Mutating a minibinder against an OmpA/MotB domain-containing protein

The surface this binder covers, on an OmpA/MotB domain-containing protein from Rhodobacterales, is made of helix and loop, with aromatic and aliphatic side chains lying among charged ones. The binder is a helical miniprotein of 78 residues. All structures and binding outcomes here come from computation, not measurement.

Target sequence: MFRAACLFLCLSAAGAHALDLPGTASETARRRVPFTAQSFPTGPFEGDETARLTLEGDVLHVAYRLPATALTSLQMLSLLRAQLAEEGFDIRFTCADRDCGGFDFRYLLDLLPEPGMHVDLGDFRYLLAVHDEGRAVAVLTSRAPQTGYIQITTVTPAETPEIALRPVDGGQGTGAGASAPTDIAAALAARGRVALDDLSFETGAAALGPGPFSSLVRLAGWLADHPTAHVVLVGHTDTVGSLSGNTALSRQRAEAVRARLVTVHGVDPAQIEAQGVGFLAPRASNATEEGRERNRRVEAVLSSPP

Starting binder: DEEDEEEVEAVFDEIEGKAREVINRYLNGELTDKEEVRGALRDLMYEAYDLLKGYSQAYIDRMYAKLRAMVAEAKARV

This is the structural model for those sequences.
């Protein structure tokens, strides 16, 4: 008598925008990141001064391919722009390839990799649309000779994920609250080094992503507990390109990690240095993409015992 | 394949060499305008794009990262 029939109508409030894709579009890739920060350019590339909007929420990247199409990047964008405007989104910014700032702008964007998404650096269009309450949609359209490509990135507001919390004893806790299983202390004790495998870097740059990174929280805690210890951060690359270029890249990435440890995690600058060795110390074969990805890393190396 | 890897490595070596030369001219005072340097490096990246687009996007991505790192290293010296 009290079991009301649940009318589970399609109550997907998260799908409030229903974009219709051009003709023959098919999804080629997707990446969902629940409860994260996503940054979007809101103006053309101007180096460090590039205008940006950062929103927190559930981020979904979806790439589409349109085989055998004559649609231009403008035509693909215009169809999506019209729908976004009709759904009450405000167009915050839009531009085309060189007017965006060319490839410098393209590499600000968080795009899915080949072959799922393709960008012709001479023929792409970008649009950012925003809605009330922290919703955003970014669209990138581009082409190969007979094929259209679209990426749609959406941010929708989300609640903080459930995270196991623990009290921070004797200090100010600034970490993400989640503890990853890599035991920094054990690895440093056993091998004198540990790879920081959860780090991310912006596409096309040496700058460290926003985080949080549990490896840095744990390393900072370990250094605080061992004030006489010294650690060298060592950047590594794969074998694509020159040794001198890769040494410079790897060092700059290690410096970014050091700066984060000092400025955000309160590590004593005297305990930590940064170096780059390019591809001189691979941990896997550079003959495979998997091995190359394993070689693209920063390691913490104990250079003075605790 | 191996022949593709050799061709790509040659492109990287050529473009990085040209970029190093532009940066060195800035560091030694032969070029003083930062926008002129930025423009030259942008032109090199478009040259690299034209040479690499027949192989894979991963090589284009890596070329851009290397050029950005060379610029950042040069900024640290100034």

At the start, the binder's second helix lays Met45, Tyr46 and Tyr49 across a patch formed by target Arg98, Phe103 and Leu121, while its third helix meets target Asp104, Tyr107 and Glu114. The first and third helices also touch a second patch around target Val240. Each variant is made from the best design so far, the reference, and compared with it.

Y64R, in the third helix, gives a predicted loss. The tyrosine lies against target Phe103, Asp104 and Tyr107 and hydrogen bonds to the aspartate, whereas the arginine variant cannot be placed reliably. Arginine could in principle pair with that acid, but it probably cannot replace a ring between two aromatic neighbours.

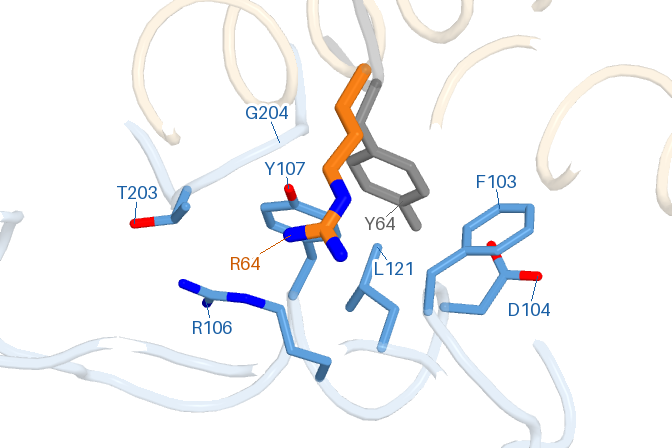
Y64R beside target Phe103, Asp104 and Tyr107, with the old side chain gray, the new one orange and the target's residues blue. Each close-up shows one of several predicted models, with close polar atoms joined by dashes; the discussion ignores those that don't recur across predictions.

Together, I15Y and R42Q bring a predicted gain and become the reference. Position 15, in the first helix, has no lasting target contact either way. In the second helix, Arg42 gives up its contact with target Phe103 and its salt bridge to Asp104, and Gln42 bonds to the backbone of target Gly102 as the binder shifts. The visible change is at 42, but neither mutation is tested alone.

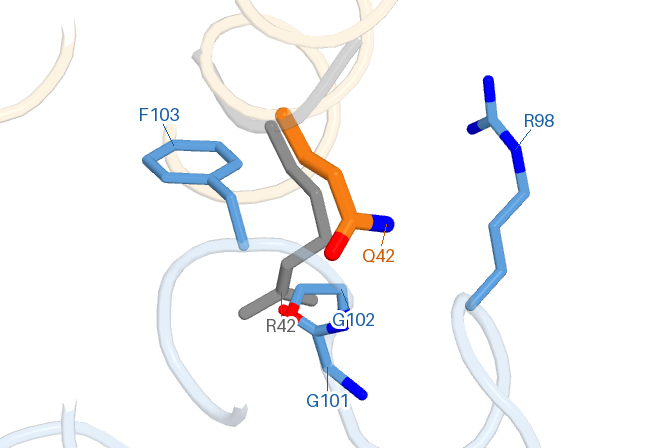
R42Q near target Arg98, Gly102 and Phe103.

With Y49D comes a large predicted loss. In the reference, Tyr49 of the second helix rests on target Leu121 and hydrogen bonds to its backbone and to Asp120. The variant has no dependable binding mode, plausibly because it sets one carboxylate beside another while removing a hydrogen bond donor.

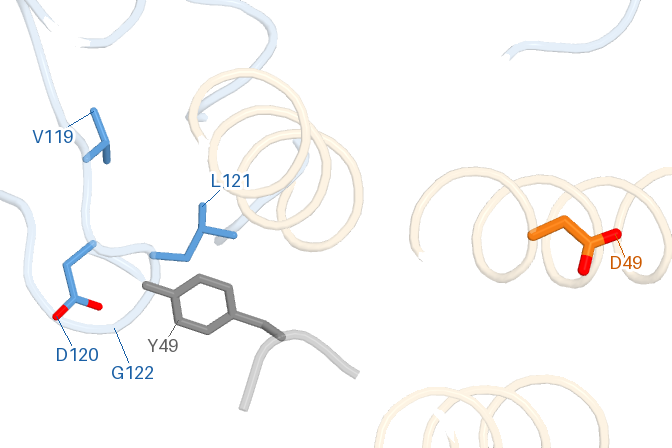
Y49D beside target Asp120 and Leu121.

Pairing Q42F with Y46F produces a large predicted loss. Binder Gln42 bonds to the backbone of target Gly102, and binder Tyr46 to that of Leu121 while also leaning on target Arg98. Phenylalanine side chains can make neither bond, which may be why no convincing complex emerges, though the blame cannot be divided.

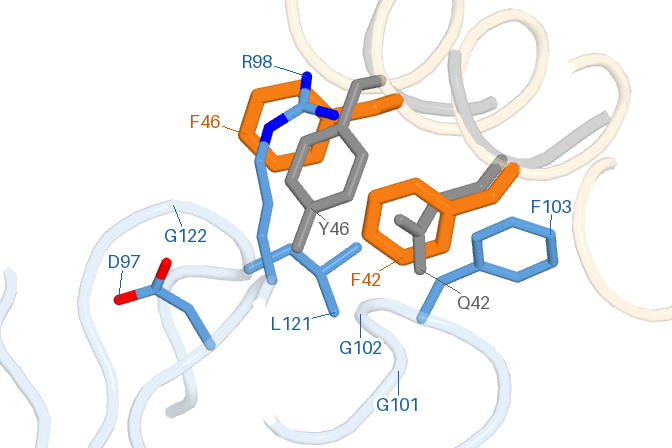
Q42F and Y46F among target Arg98, Gly102, Phe103 and Leu121.

For Y49Q with R68K, the result is a large predicted loss. The pair replaces Tyr49, which holds target Asp120 and Leu121, and the third helix's Arg68, which forms a salt bridge with target Asp104. Lysine keeps the charge and glutamine can still donate hydrogen bonds, yet the binder's placement becomes uncertain. Either change could be responsible.

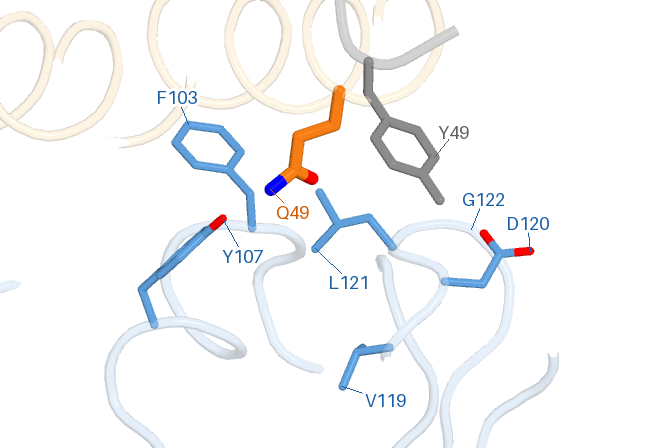
Y49Q near target Val119, Asp120 and Leu121.

Y49N yields a predicted gain and is carried forward. Like the tyrosine, Asn49 bonds to target Asp120 and touches Leu121, and the binder resettles. Its Tyr46 trades the backbone of target Leu121 for that of Phe103 and meets Gly122, its Ser56 bonds to target Glu114, and its Gln42 lets go of the Gly102 backbone. Asparagine is nearly the shape of aspartate, so their opposite outcomes suggest that a neutral donor suits this acidic neighbourhood.

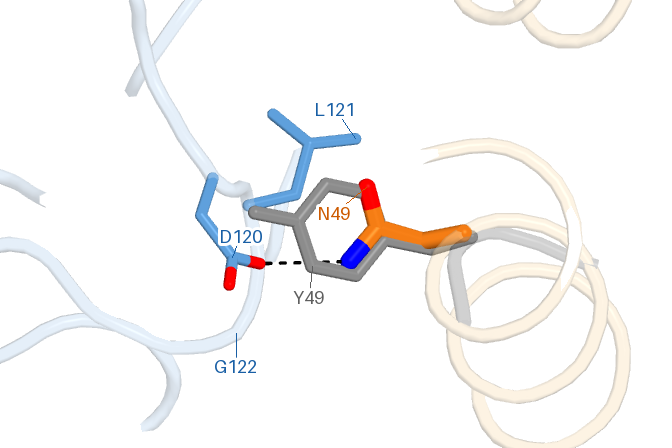
Y49N beside target Asp120, Leu121 and Gly122.

A58K, in the third helix, is a predicted gain and joins the reference. Alanine and lysine both only graze target Glu114, although binder Ile60 now settles against target Leu121. A positive charge near the glutamate may help, but no salt bridge appears to account for the result.

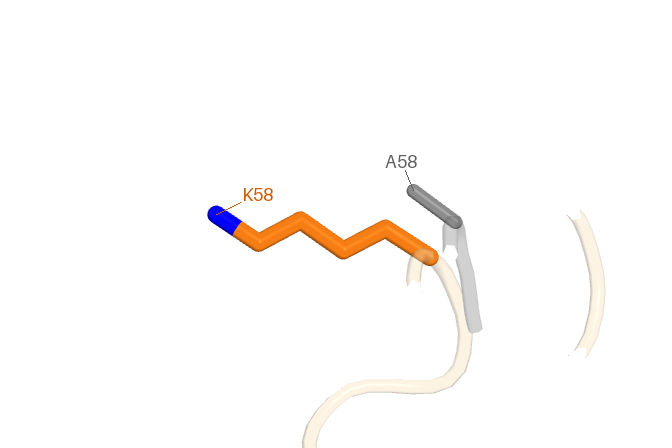
A58K, with no target residue near enough to draw.

A large predicted loss follows Y46I. The tyrosine lies against target Arg98 and Phe103 and bonds to the latter's backbone; with isoleucine, the binder finds no reliable seat. A short, branched side chain offers neither a flat face nor a hydroxyl, and both may matter here.

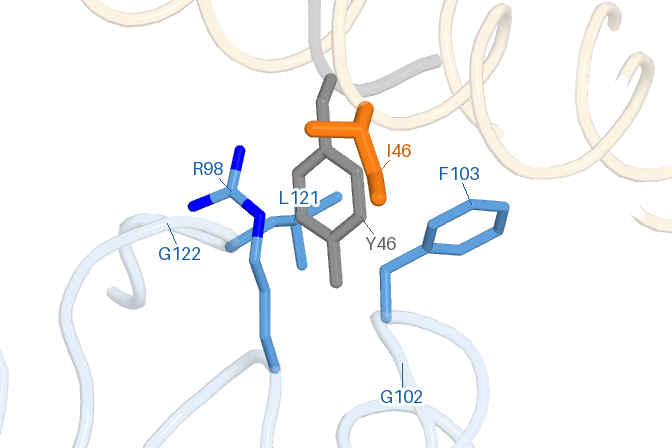
Y46I next to target Arg98 and Phe103.

G54I, in the loop between the second and third helices, leads to a predicted loss. Either residue only brushes target Pro145. Elsewhere, new hydrogen bonds reach target Leu121 and His118, but binder Asp50 comes close to the like charge of target Asp120, and binder Leu67 leaves target Phe103. The turn may depend on glycine's backbone freedom.

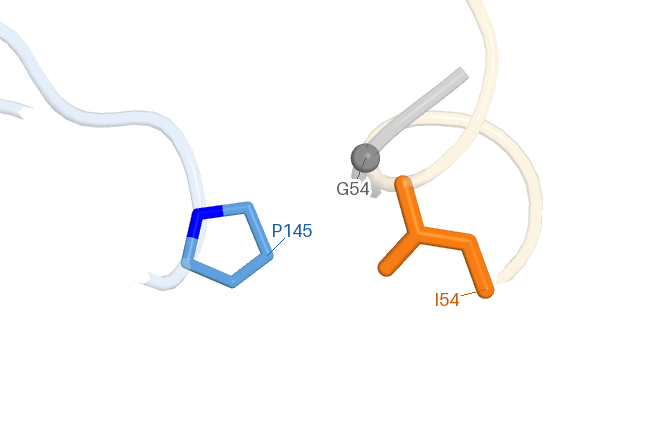
G54I near target Pro145.

Combining K53V and R68V causes a large predicted loss. Two salt bridges disappear, from Lys53 in the second helix to target Asp120 and from Arg68 to target Asp104. Val53 reaches target Pro145 instead, and Val68 finds no stable partner. Losing charge pairing at both acids is the likely cost, in unknown shares.

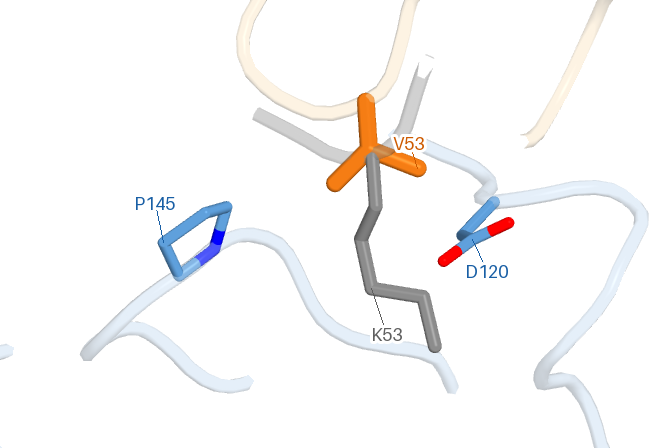
K53V with target Asp120 and Pro145.

G17A with S56Y comes out as a predicted loss. Position 17, in the first helix, stays off the target. In the binder's loop, the hydrogen bond from Ser56 to target Glu114 gives way to a glancing touch by tyrosine, and added contacts with target Leu121 apparently do not compensate.

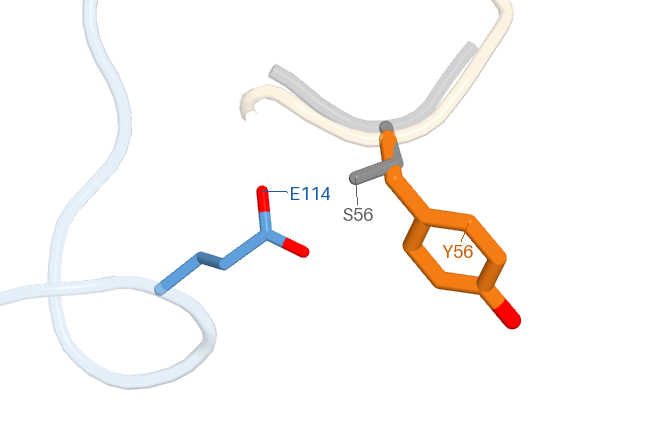
S56Y, from the double mutant, beside target Glu114.

On its own, S56Y also gives a predicted loss, so G17A is not needed to explain the previous one. The bond to target Glu114 goes, and Tyr56 holds no steady contact, despite additions elsewhere at target Leu121 and His118. Serine's hydroxyl, close to the backbone, seems better placed than one at the tip of a ring.

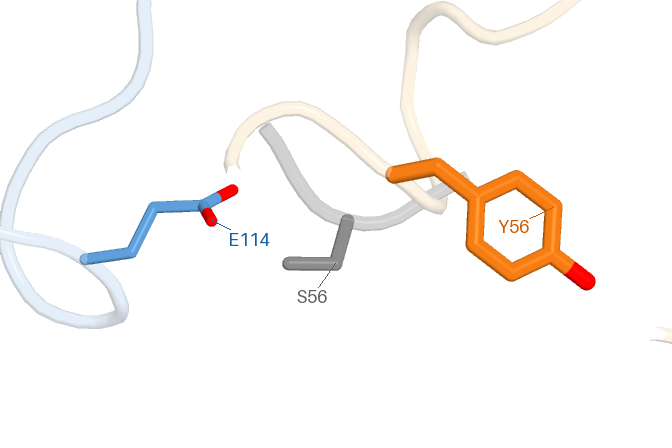
S56Y alone beside target Glu114.

Q57Y, early in the third helix, brings a large predicted loss. The glutamine nestles among target Glu114, His118 and Val119, bonding to the Val119 backbone and, through its own backbone, to Glu114. Tyrosine rests on target Glu114 and Pro115 without either bond. The binder moves, gaining a salt bridge from its Asp43 to target Arg98 but losing the bond from its Tyr46 to target Phe103. The ring probably does not fit where the amide does.

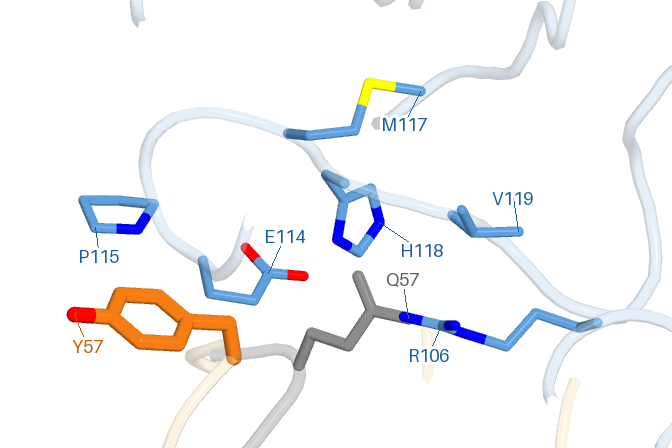
Q57Y among target Glu114, Pro115, His118 and Val119.

For N49Q the predicted loss is large. Asparagine engages target Asp120 and Leu121, but one extra methylene leaves no trustworthy complex, so glutamine could also account for the earlier result with R68K. Since the larger tyrosine is tolerated, the likely issue is where the polar group lands, more than size.

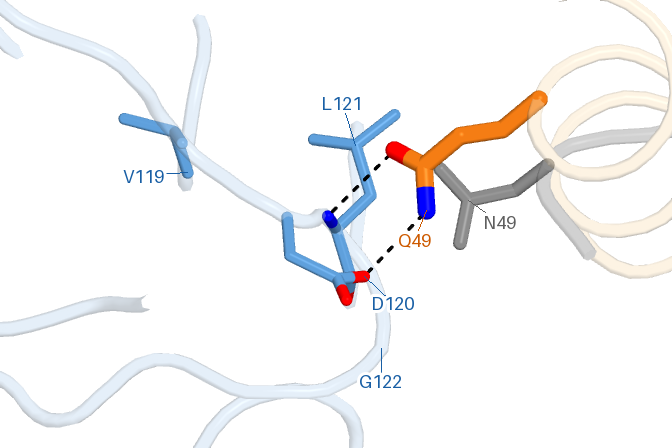
N49Q beside target Asp120 and Leu121.

F12I, in the first helix, gives a predicted gain and is kept. Phe12 touches target Gly241 in the starting design but has no steady contact in the reference, and neither does isoleucine. Binder Asn49 adds a bond to the backbone of target Leu121, and binder Lys53 now lies against target Asp120. The effect is presumably indirect, perhaps through packing between the binder's helices.

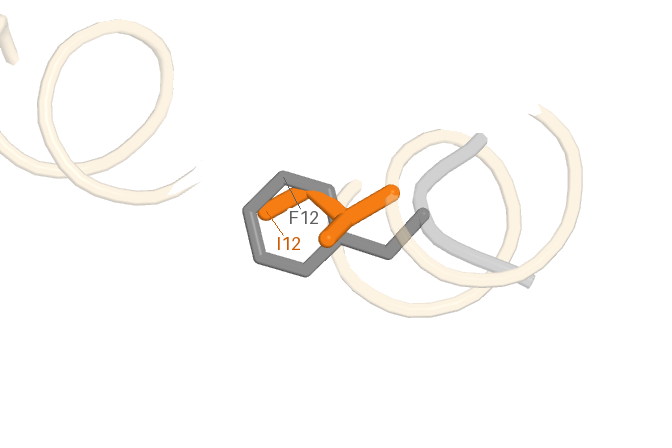
F12I, with no target residue near enough to draw.

In this reference, S56Y produces a large predicted loss. Tyrosine again forfeits the bond to target Glu114 and finds no replacement. Binder Lys53 and Leu67 also lose their packing against target Asp120 and Phe103, and Arg68 its salt bridge to target Asp104, suggesting that the disturbance spreads along both flanking helices.

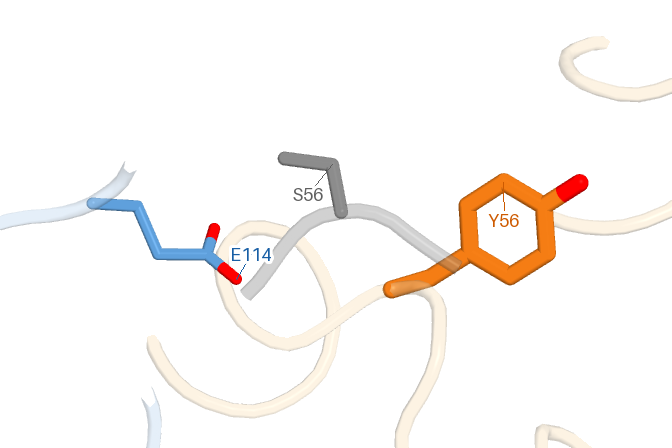
S56Y near target Glu114.

The best design overall carries F12I, I15Y, R42Q, Y49N and A58K. It shows a large predicted gain over the start, with a confidently modelled interface that no longer includes the patch around target Val240.

Final binder: DEEDEEEVEAVIDEYEGKAREVINRYLNGELTDKEEVRGALQDLMYEANDLLKGYSQKYIDRMYAKLRAMVAEAKARV

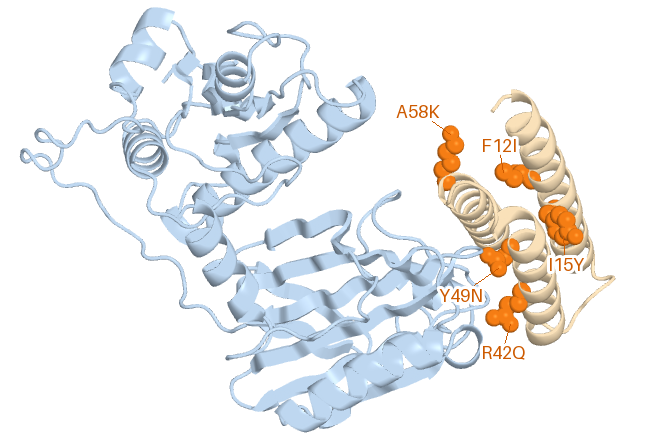
The final complex, with the target pale blue, the binder pale orange and the side chains that differ from the start as orange spheres.

Against this target, the predictions favor two helices that cover Phe103 and Leu121 and give the surrounding acids polar partners. Binder Tyr46 and Tyr64 supply rings that both pack and hydrogen bond at or beside target Phe103. Binder Gln42, Met45 and Leu67 complete that cover, while Ile60 meets target Leu121. The target's loop from Glu114 to Leu121 is best served, among the residues tried, by asparagine at binder position 49, serine at 56 and glutamine at 57, with glycine kept at 54. Positive side chains at 53 and 68 match target Asp120 and Asp104, though neither is tested alone. The predictions disfavor aspartate or glutamine at 49, bulky replacements at 54, 56 or 57, giving up the tyrosines at 46 and 64, and removing both salt bridges. Positions with little or no target contact, such as 12 and 58, can still improve predicted binding.